# Substitutions in an antibody Fv modelled against a YmaF-like protein

The target was a YmaF-like protein from Fonticella tunisiensis, possibly a single domain of it.

Target sequence: MICGHTHYYEGITSCEHGHVHGFAGFTSYAPDTPGHVHYIRGVTTYNNGHVHEYCFYTCPAVPLPGGGHTHLIKGKTAYAAGHIHRMKVYSSDEIM

The site comprised strands carrying Y39, R41, E53 to Y57, K74 to K76 and R86, together with loops carrying H36, V37, C59, P60, A78 and Y79. It thus offered aromatic and other nonpolar surfaces alongside charged side chains. All structures and binding outcomes described here are computed predictions, and none came from an assay.

Starting Fv: VH: QVQLVQSGAEVKKPGSSVKVSCKASGGAFLKYYFSWVRQAPGQGLEWMGGIVLISGTPNYAQKFQGRVTITADESTSTAYMELSSLRSEDTAVYYCARKAAWEDDEEEEEDEEEEIWGQGTTVTVSS VL: QSALTQPASVSASPGQSITISCTGTSSDVGSLFFVSWYQQHPGKAPKLLIFDASQRPSGVSHRFSGSKSGNTASLTISGLQAEDEADYYCASKTDDPQVVFGTGTKVTVL

Predicted structure:
Amino acid sequence: MICGHTHYYEGITSCEHGHVHGFAGFTSYAPDTPGHVHYIRGVTTYNNGHVHEYCFYTCPAVPLPGGGHTHLIKGKTAYAAGHIHRMKVYSSDEIM
Amino acid sequence: QVQLVQSGAEVKKPGSSVKVSCKASGGAFLKYYFSWVRQAPGQGLEWMGGIVLISGTPNYAQKFQGRVTITADESTSTAYMELSSLRSEDTAVYYCARKAAWEDDEEEEEDEEEEIWGQGTTVTVSS
Amino acid sequence: QSALTQPASVSASPGQSITISCTGTSSDVGSLFFVSWYQQHPGKAPKLLIFDASQRPSGVSHRFSGSKSGNTASLTISGLQAEDEADYYCASKTDDPQVVFGTGTKVTVL
Repeated sequence: MICGHTHYYEGITSCEHGHVHGFAGFTSYAPDTPGHVHYIRGVTTYNNGHVHEYCFYTCPAVPLPGGGHTHLIKGKTAYAAGHIHRMKVYSSDEIM
Repeated sequence: QVQLVQSGAEVKKPGSSVKVSCKASGGAFLKYYFSWVRQAPGQGLEWMGGIVLISGTPNYAQKFQGRVTITADESTSTAYMELSSLRSEDTAVYYCARKAAWEDDEEEEEDEEEEIWGQGTTVTVSS
Repeated sequence: QSALTQPASVSASPGQSITISCTGTSSDVGSLFFVSWYQQHPGKAPKLLIFDASQRPSGVSHRFSGSKSGNTASLTISGLQAEDEADYYCASKTDDPQVVFGTGTKVTVL
């Protein structure tokens, strides 16, 4: 079977202009090859009168003790209301 | 200063293949997403697909799935696009473009405004 | 894959303002997502004018502005100048990790 895998992620953005947003989702599927990455896209929670769109790739896989792997998710939201927020979390282990 | 330099113009016969290269000069290369966009004479821009250089796993526009192959060579900082089974309607200028795929550690700030395009490669398919 | 629809051409005199629309045309497109606008002069590669629907990269004139509502985005060029004569394309990301360009608009300065 040559199915890819996905990861769950969730977190809270950096605090900008006195507020934060929540985010959560599943990455794109990708095969478990050396250096692989996943695509994420979504919209943050509605806070302080607005939301932010986001889309970018995860960092490459990081092996976990005992097997499996995670990805660092580090990037910026789109501008909304004149600013951006930064996202920085580690994903779940792989999900088949 | 980073530039994307594409391979030279090509004239091809129907049924053949063409492979266009896009080399980035200078700087770290691995965190970048390279995309390929073409433009037939008198027509609009058409996205073909792209690749995160380090991952080696491309994504393709549905229209080109099965005919396009996008690859990368990390050692030479070069992305490639190969289009097979060429037809006259594949006559176009082929562009590569680059942008960050993710943000690095806090020591390397990503300039999300910096989207860099190659000069374009004219591919002519004629019998 | 569905295209984003733009008017084929728009013309105006120097100093006037124009607005170019960009609309998703099928139920499969959904809401526009991460809208960009590009300017292209003849024989040149496209140049990014607007990202994130309304933001200008460094070096792009404040005469260019963008907005988005639902499945429609707009590019406005105020104080039209001769060098603005070019083709203009919107782009949006789809629900899949793909990009769709608009049909393109030729702007003519009279």

Numbering runs sequentially along each chain. Antibody residues are prefixed VH or VL, and unprefixed residues belong to the target. Each candidate was built from and compared with the reference, the best design up to that point.

## 1. VH E103D and VL K93L

Combining VH E103D in CDR-H3 with VL K93L in CDR-L3 left predicted affinity about the same, and neither was kept. The shorter VH D103 retained the backbone hydrogen bond with K74 and the salt bridge with R86, but lost the one with K76. VL L93 lay against C55 as the lysine had, suggesting that this contact needed a hydrocarbon surface more than a charge.

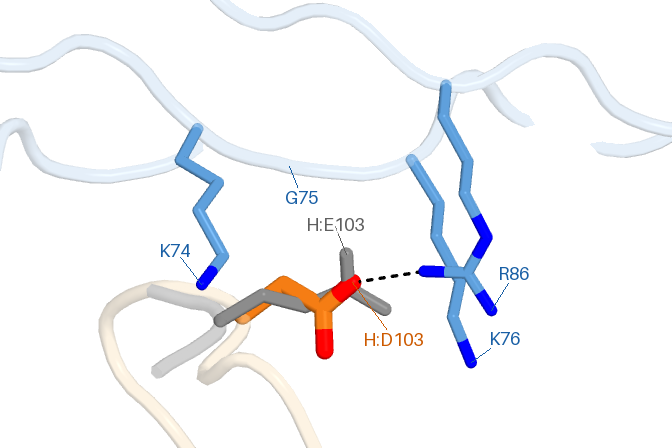
VH E103D near K74, G75, K76 and R86, with the old side chain in gray, the new one in orange and target residues in blue. Throughout, dashed lines are the polar contacts of just the one model drawn; the description keeps to bonds found in a majority of the models.

## 2. VH S55P and VL F34I

VH S55P in CDR-H2, paired with VL F34I in CDR-L1, made no clear difference to predicted affinity, so the reference stood. The proline added V37 to the serine's contact with H36. The isoleucine preserved the phenylalanine's backbone hydrogen bond to E53 and its packing against E53, Y54, C55 and A78. Elsewhere, VH I54 left P60 and VH E103 lost its backbone bond with K74, so gains and losses may have cancelled.

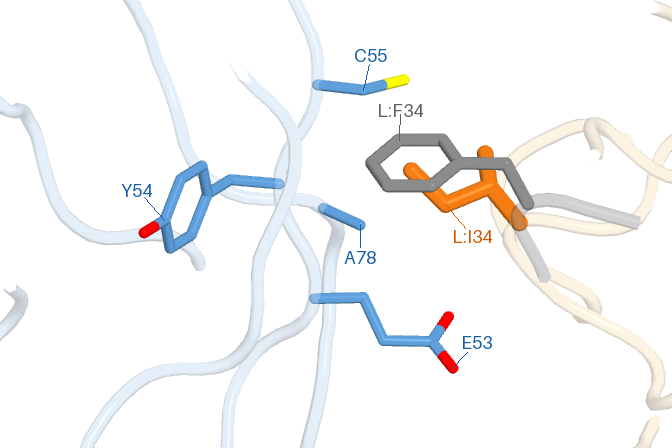
VL F34I with target residues E53, Y54, C55 and A78.

## 3. VH E106V and VL L32V

With VH E106V in CDR-H3 and VL L32V in CDR-L1, predicted affinity fell, and both were discarded. VH 106 only grazed K74 before and after, while VL 32 went from brushing E53 to brushing both E53 and R41. These marginal contacts did not explain the decline.

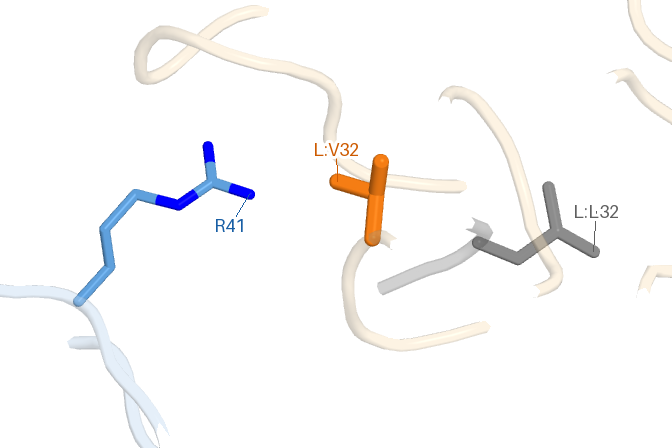
VL L32V beside target R41.

## 4. VL Q55Y

The CDR-L2 substitution VL Q55Y lowered predicted affinity and was dropped. The tyrosine kept the glutamine's contact with Y79 and added a hydrogen bond to the backbone of G82. However, VL F33 lost contact with C55, so accommodating the larger ring may have disturbed packing nearer the centre of the site.

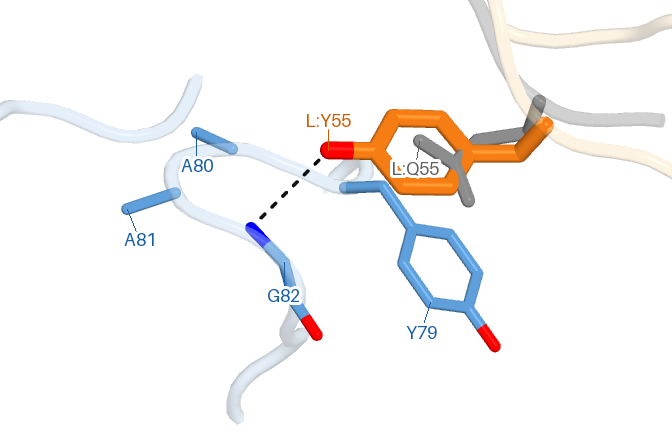
VL Q55Y with target residues Y79 to G82.

## 5. VL D95W

Predicted affinity also fell with VL D95W in CDR-L3, which was not retained. The aspartate had formed a salt bridge with R41, whereas the tryptophan simply rested against it. VH W102 gained contact with V37, and VH E103 stopped packing against K76. An indole can stack on arginine, but here it appeared a poor exchange for the charge pair.

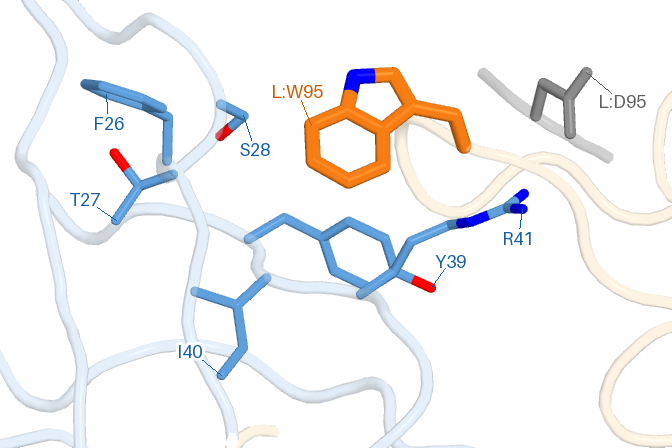
VL D95W with nearby target residues, including Y39, I40 and R41.

## 6. VL T94D

VL T94D, also in CDR-L3, left predicted affinity essentially level and was not adopted. Both residues hydrogen-bonded to R41 through their backbone, which probably explains the tolerance. The added carboxylate formed no salt bridge despite the nearby arginine.

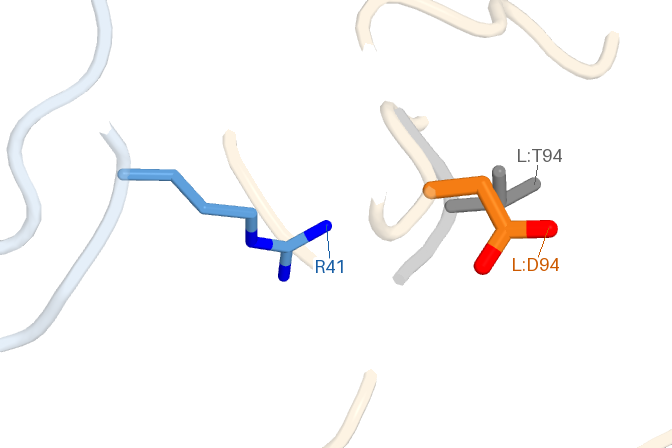
VL T94D beside target R41.

## 7. VH I54D and VH E103S

Introducing VH I54D in CDR-H2 and VH E103S in CDR-H3 reduced predicted affinity, and the reference was unchanged. The isoleucine had packed against the nonpolar ring of P60, which the charged aspartate scarcely reached. The serine kept the backbone bond with K74 but gave up packing against G75 and K76 and the salt bridges with K76 and R86. Either loss could have outweighed the new contacts of VH S55 with V37 and VH N59 with Y57.

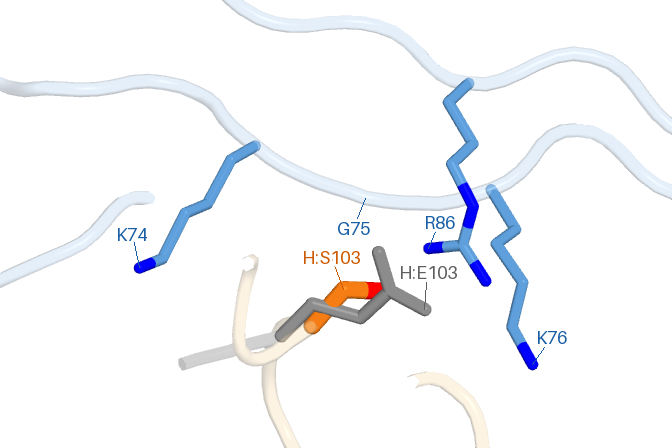
VH E103S with target residues K74, G75, K76 and R86.

## 8. VH N59Q, VL L32I and VL F33V

For the candidate carrying VH N59Q in CDR-H2 and VL L32I and VL F33V in CDR-L1, predicted affinity dropped, and all were set aside. VH 59 and VL 32 lost their faint contacts with Y57 and E53, respectively. The VL F33 ring had spanned R41, E53 and C55, but valine reached only E53. The salt bridge from VL K68 to E53, the VL F51 contact with Y79 and the VH E103 backbone bond with K74 also disappeared. Removing the ring was a plausible cause, although this candidate did not isolate it.

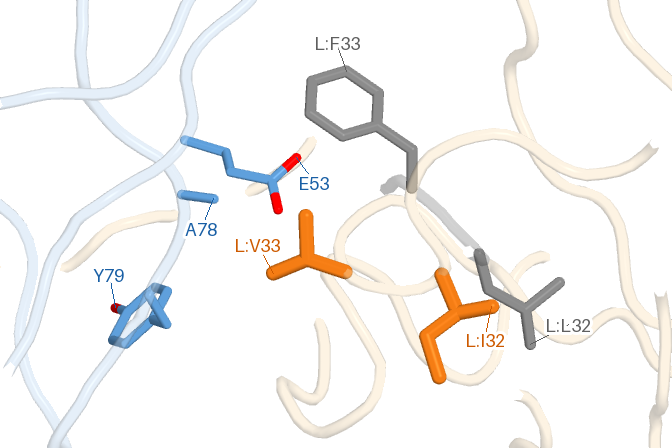
VL F33V and VL L32I near E53, A78 and Y79, with the old binder superimposed on the new pose.

## 9. VL F34M

VL F34M in CDR-L1 raised predicted affinity, and this candidate became the reference. Methionine retained the backbone bond to E53 and the packing against E53, Y54, C55 and A78. The gains lay elsewhere: VL F33 reached Y54, the VL K93 backbone bonded to R41, and VH N59 hydrogen-bonded to Y57. A flexible, unbranched side chain may have let neighbouring residues settle more closely than the phenyl ring or branched isoleucine allowed.

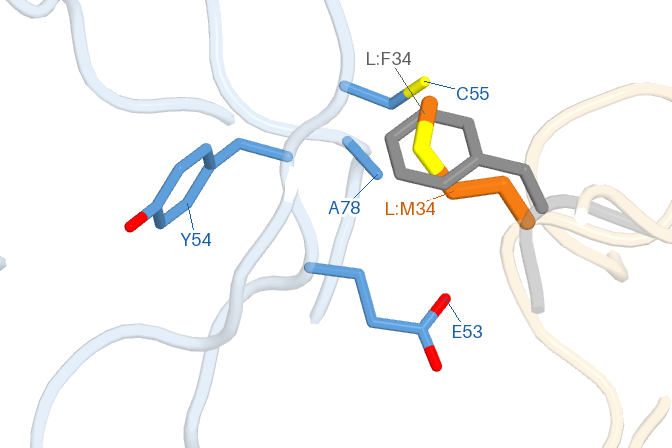
VL F34M with target residues E53, Y54, C55 and A78.

## 10. VH A28S, VH E103Y and VL K93P

Together, VH A28S in CDR-H1, VH E103Y in CDR-H3 and VL K93P in CDR-L3 increased predicted affinity, and all were carried forward. VH 28 made no stable target contact in either form. The tyrosine kept the backbone bond with K74 and lay against G75 and K76, without the glutamate's salt bridges to K76 and R86. Those charge pairs therefore appeared dispensable. The proline preserved the C55 contact and the backbone bond to R41, and may have stiffened its loop. VH W102 lost contact with Y57. The gain could not be assigned to any one substitution.

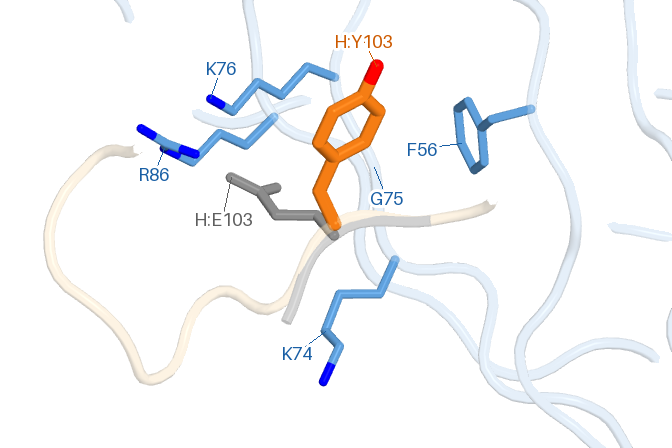
VH E103Y with target residues F56, K74, G75, K76 and R86.

## 11. VL P93D

With VL P93D in CDR-L3, predicted affinity fell sharply, and proline was retained. The aspartate kept the backbone bond to R41 and added a hydrogen bond to Y39, but no longer touched C55. VL F33 also lost Y54, and VL D95 lost its salt bridge with R41. Lysine, leucine and proline had all offered C55 a hydrocarbon surface, which a short, charged side chain apparently could not replace.

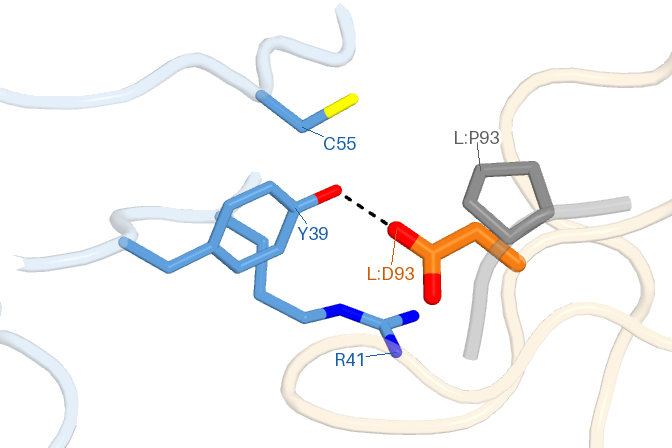
VL P93D with target residues Y39, R41 and C55.

## 12. VH W102L

Predicted affinity declined with VH W102L in CDR-H3, so the tryptophan stayed. Its indole had covered C59 and P60, whereas leucine contacted Y57 instead. VH A101 stopped packing against Y57, and VL F33 lost a contact with G42. Leucine, although hydrophobic, was probably too small to reach the loop at C59 and P60.

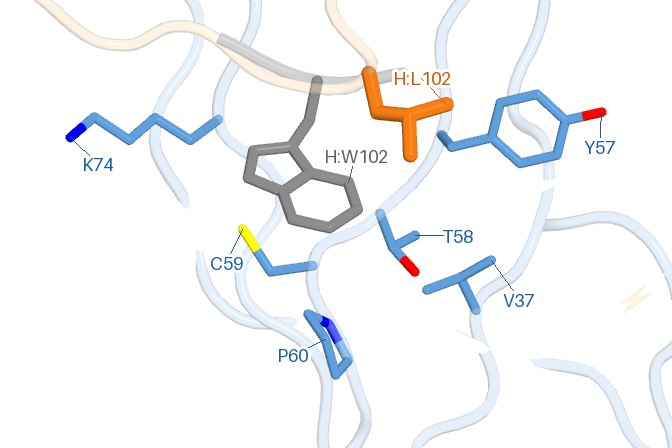
VH W102L with target residues including V37, Y57, C59 and P60.

## 13. VL P93T and VL T94N

The adjacent CDR-L3 substitutions VL P93T and VL T94N caused a large fall in predicted affinity and were rejected. VL T93 kept the backbone bond to R41 but lost C55, while VL N94 lost the backbone bond its position had made to R41. New CDR-H3 contacts with F56, Y57 and K76 did not compensate. The result echoed VL P93D, although the asparagine may also have contributed.

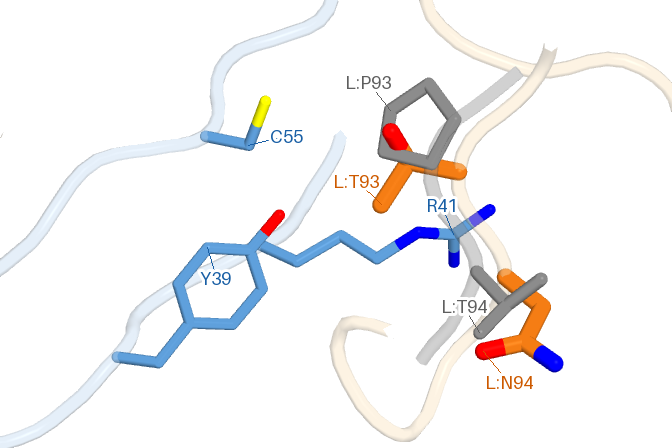
VL P93T and VL T94N with target residues Y39, R41 and C55.

## 14. VH Y103H and VL P97A

Predicted affinity rose with VH Y103H in CDR-H3 and VL P97A in CDR-L3, giving a new reference. Histidine kept the tyrosine's contacts with K74, G75 and K76, and added a hydrogen bond to the K76 backbone. Alanine touched Y39 as proline had. New backbone bonds linked VH D104 to R86 and VL T94 to Y39, while salt bridges from VH D105 to K74 and VL D95 to R41 were lost, the latter giving way to packing. The added hydrogen bonds may have driven the gain, but the substitutions were not tested separately.

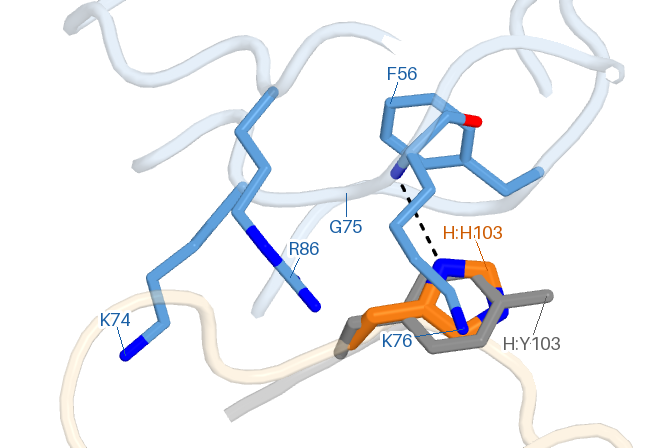
VH Y103H with target residues F56, K74, G75, K76 and R86.

## 15. VL F33L

VL F33L in CDR-L1 lowered predicted affinity and was not kept. The phenyl ring had contacted R41, G42, E53, Y54 and C55. Leucine held R41 and E53 and picked up V43, but lost the rest. Around R41, VL D95 regained its salt bridge and VL S31 gained a backbone bond, while VL T94 lost one. Like the earlier valine, leucine seemed unable to replace a broad, flat ring across these strands.

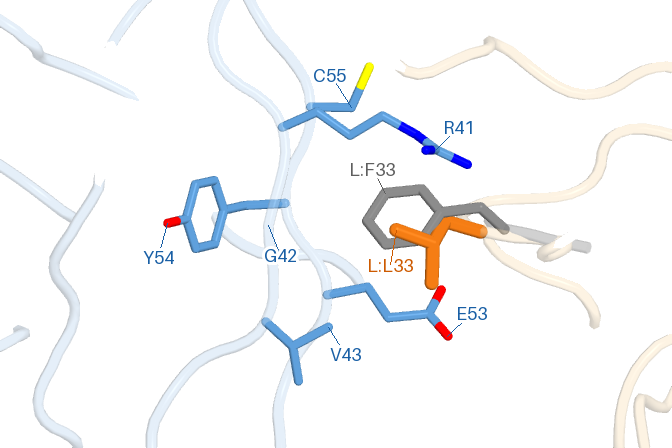
VL F33L with target residues R41 to V43 and E53 to C55.

## 16. VL F51T

The framework substitution VL F51T had no clear effect on predicted affinity, and the reference was retained. Threonine lost the phenylalanine's contact with Y79, but VL D52 now packed against that residue, possibly compensating. CDR-H3 gained contacts with F56 and R86, while VH S55 lost V37.

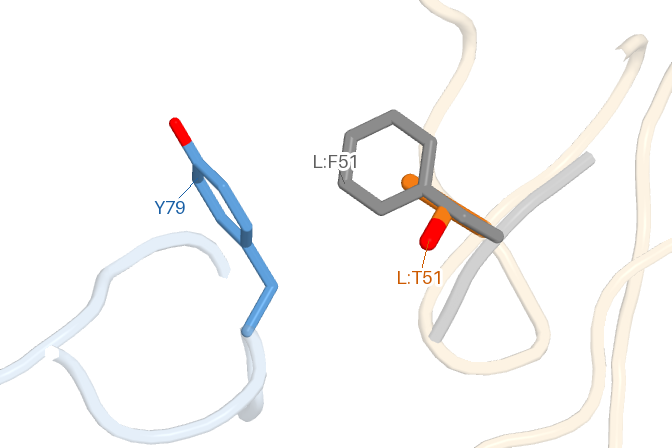
VL F51T beside target Y79.

## The final design

Candidate 14 was the best overall, with a confidently modelled interface and a predicted affinity far above that of the starting Fv. It differed from the start by VH A28S, VH E103H, VL F34M, VL K93P and VL P97A.

Final Fv: VH: QVQLVQSGAEVKKPGSSVKVSCKASGGSFLKYYFSWVRQAPGQGLEWMGGIVLISGTPNYAQKFQGRVTITADESTSTAYMELSSLRSEDTAVYYCARKAAWHDDEEEEEDEEEEIWGQGTTVTVSS VL: QSALTQPASVSASPGQSITISCTGTSSDVGSLFMVSWYQQHPGKAPKLLIFDASQRPSGVSHRFSGSKSGNTASLTISGLQAEDEADYYCASPTDDAQVVFGTGTKVTVL

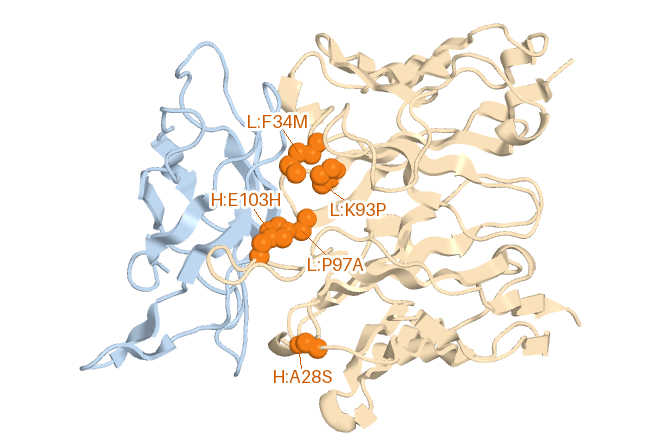
The final complex, with the target in pale blue, the binder in pale orange and side chains that differ from the start as orange spheres.

## What the predictions favored

The predictions favored close packing around C55, supplied by phenylalanine at VL 33, flexible methionine at VL 34 and a hydrocarbon surface, here proline, at VL 93. On the VH side they favored tryptophan at VH 102 over C59 and P60, with VH Y33 and VH V52 against Y57. VH 103 accepted a ring against G75 and K76, and the best design had a histidine there that also hydrogen-bonded to the target backbone. Backbone hydrogen bonds to R41, E53, Y57 and K74 secured the modelled interface, whereas several salt bridges were lost in designs that improved.

The predictions argued against smaller aliphatic residues at VL 33 or VH 102, short polar residues at VL 93, and bulky aromatics at VL 55 or VL 95. VL 51 tolerated threonine and VL 94 tolerated aspartate, without benefit. Overall, they favored keeping the central nonpolar surfaces covered over adding isolated polar contacts.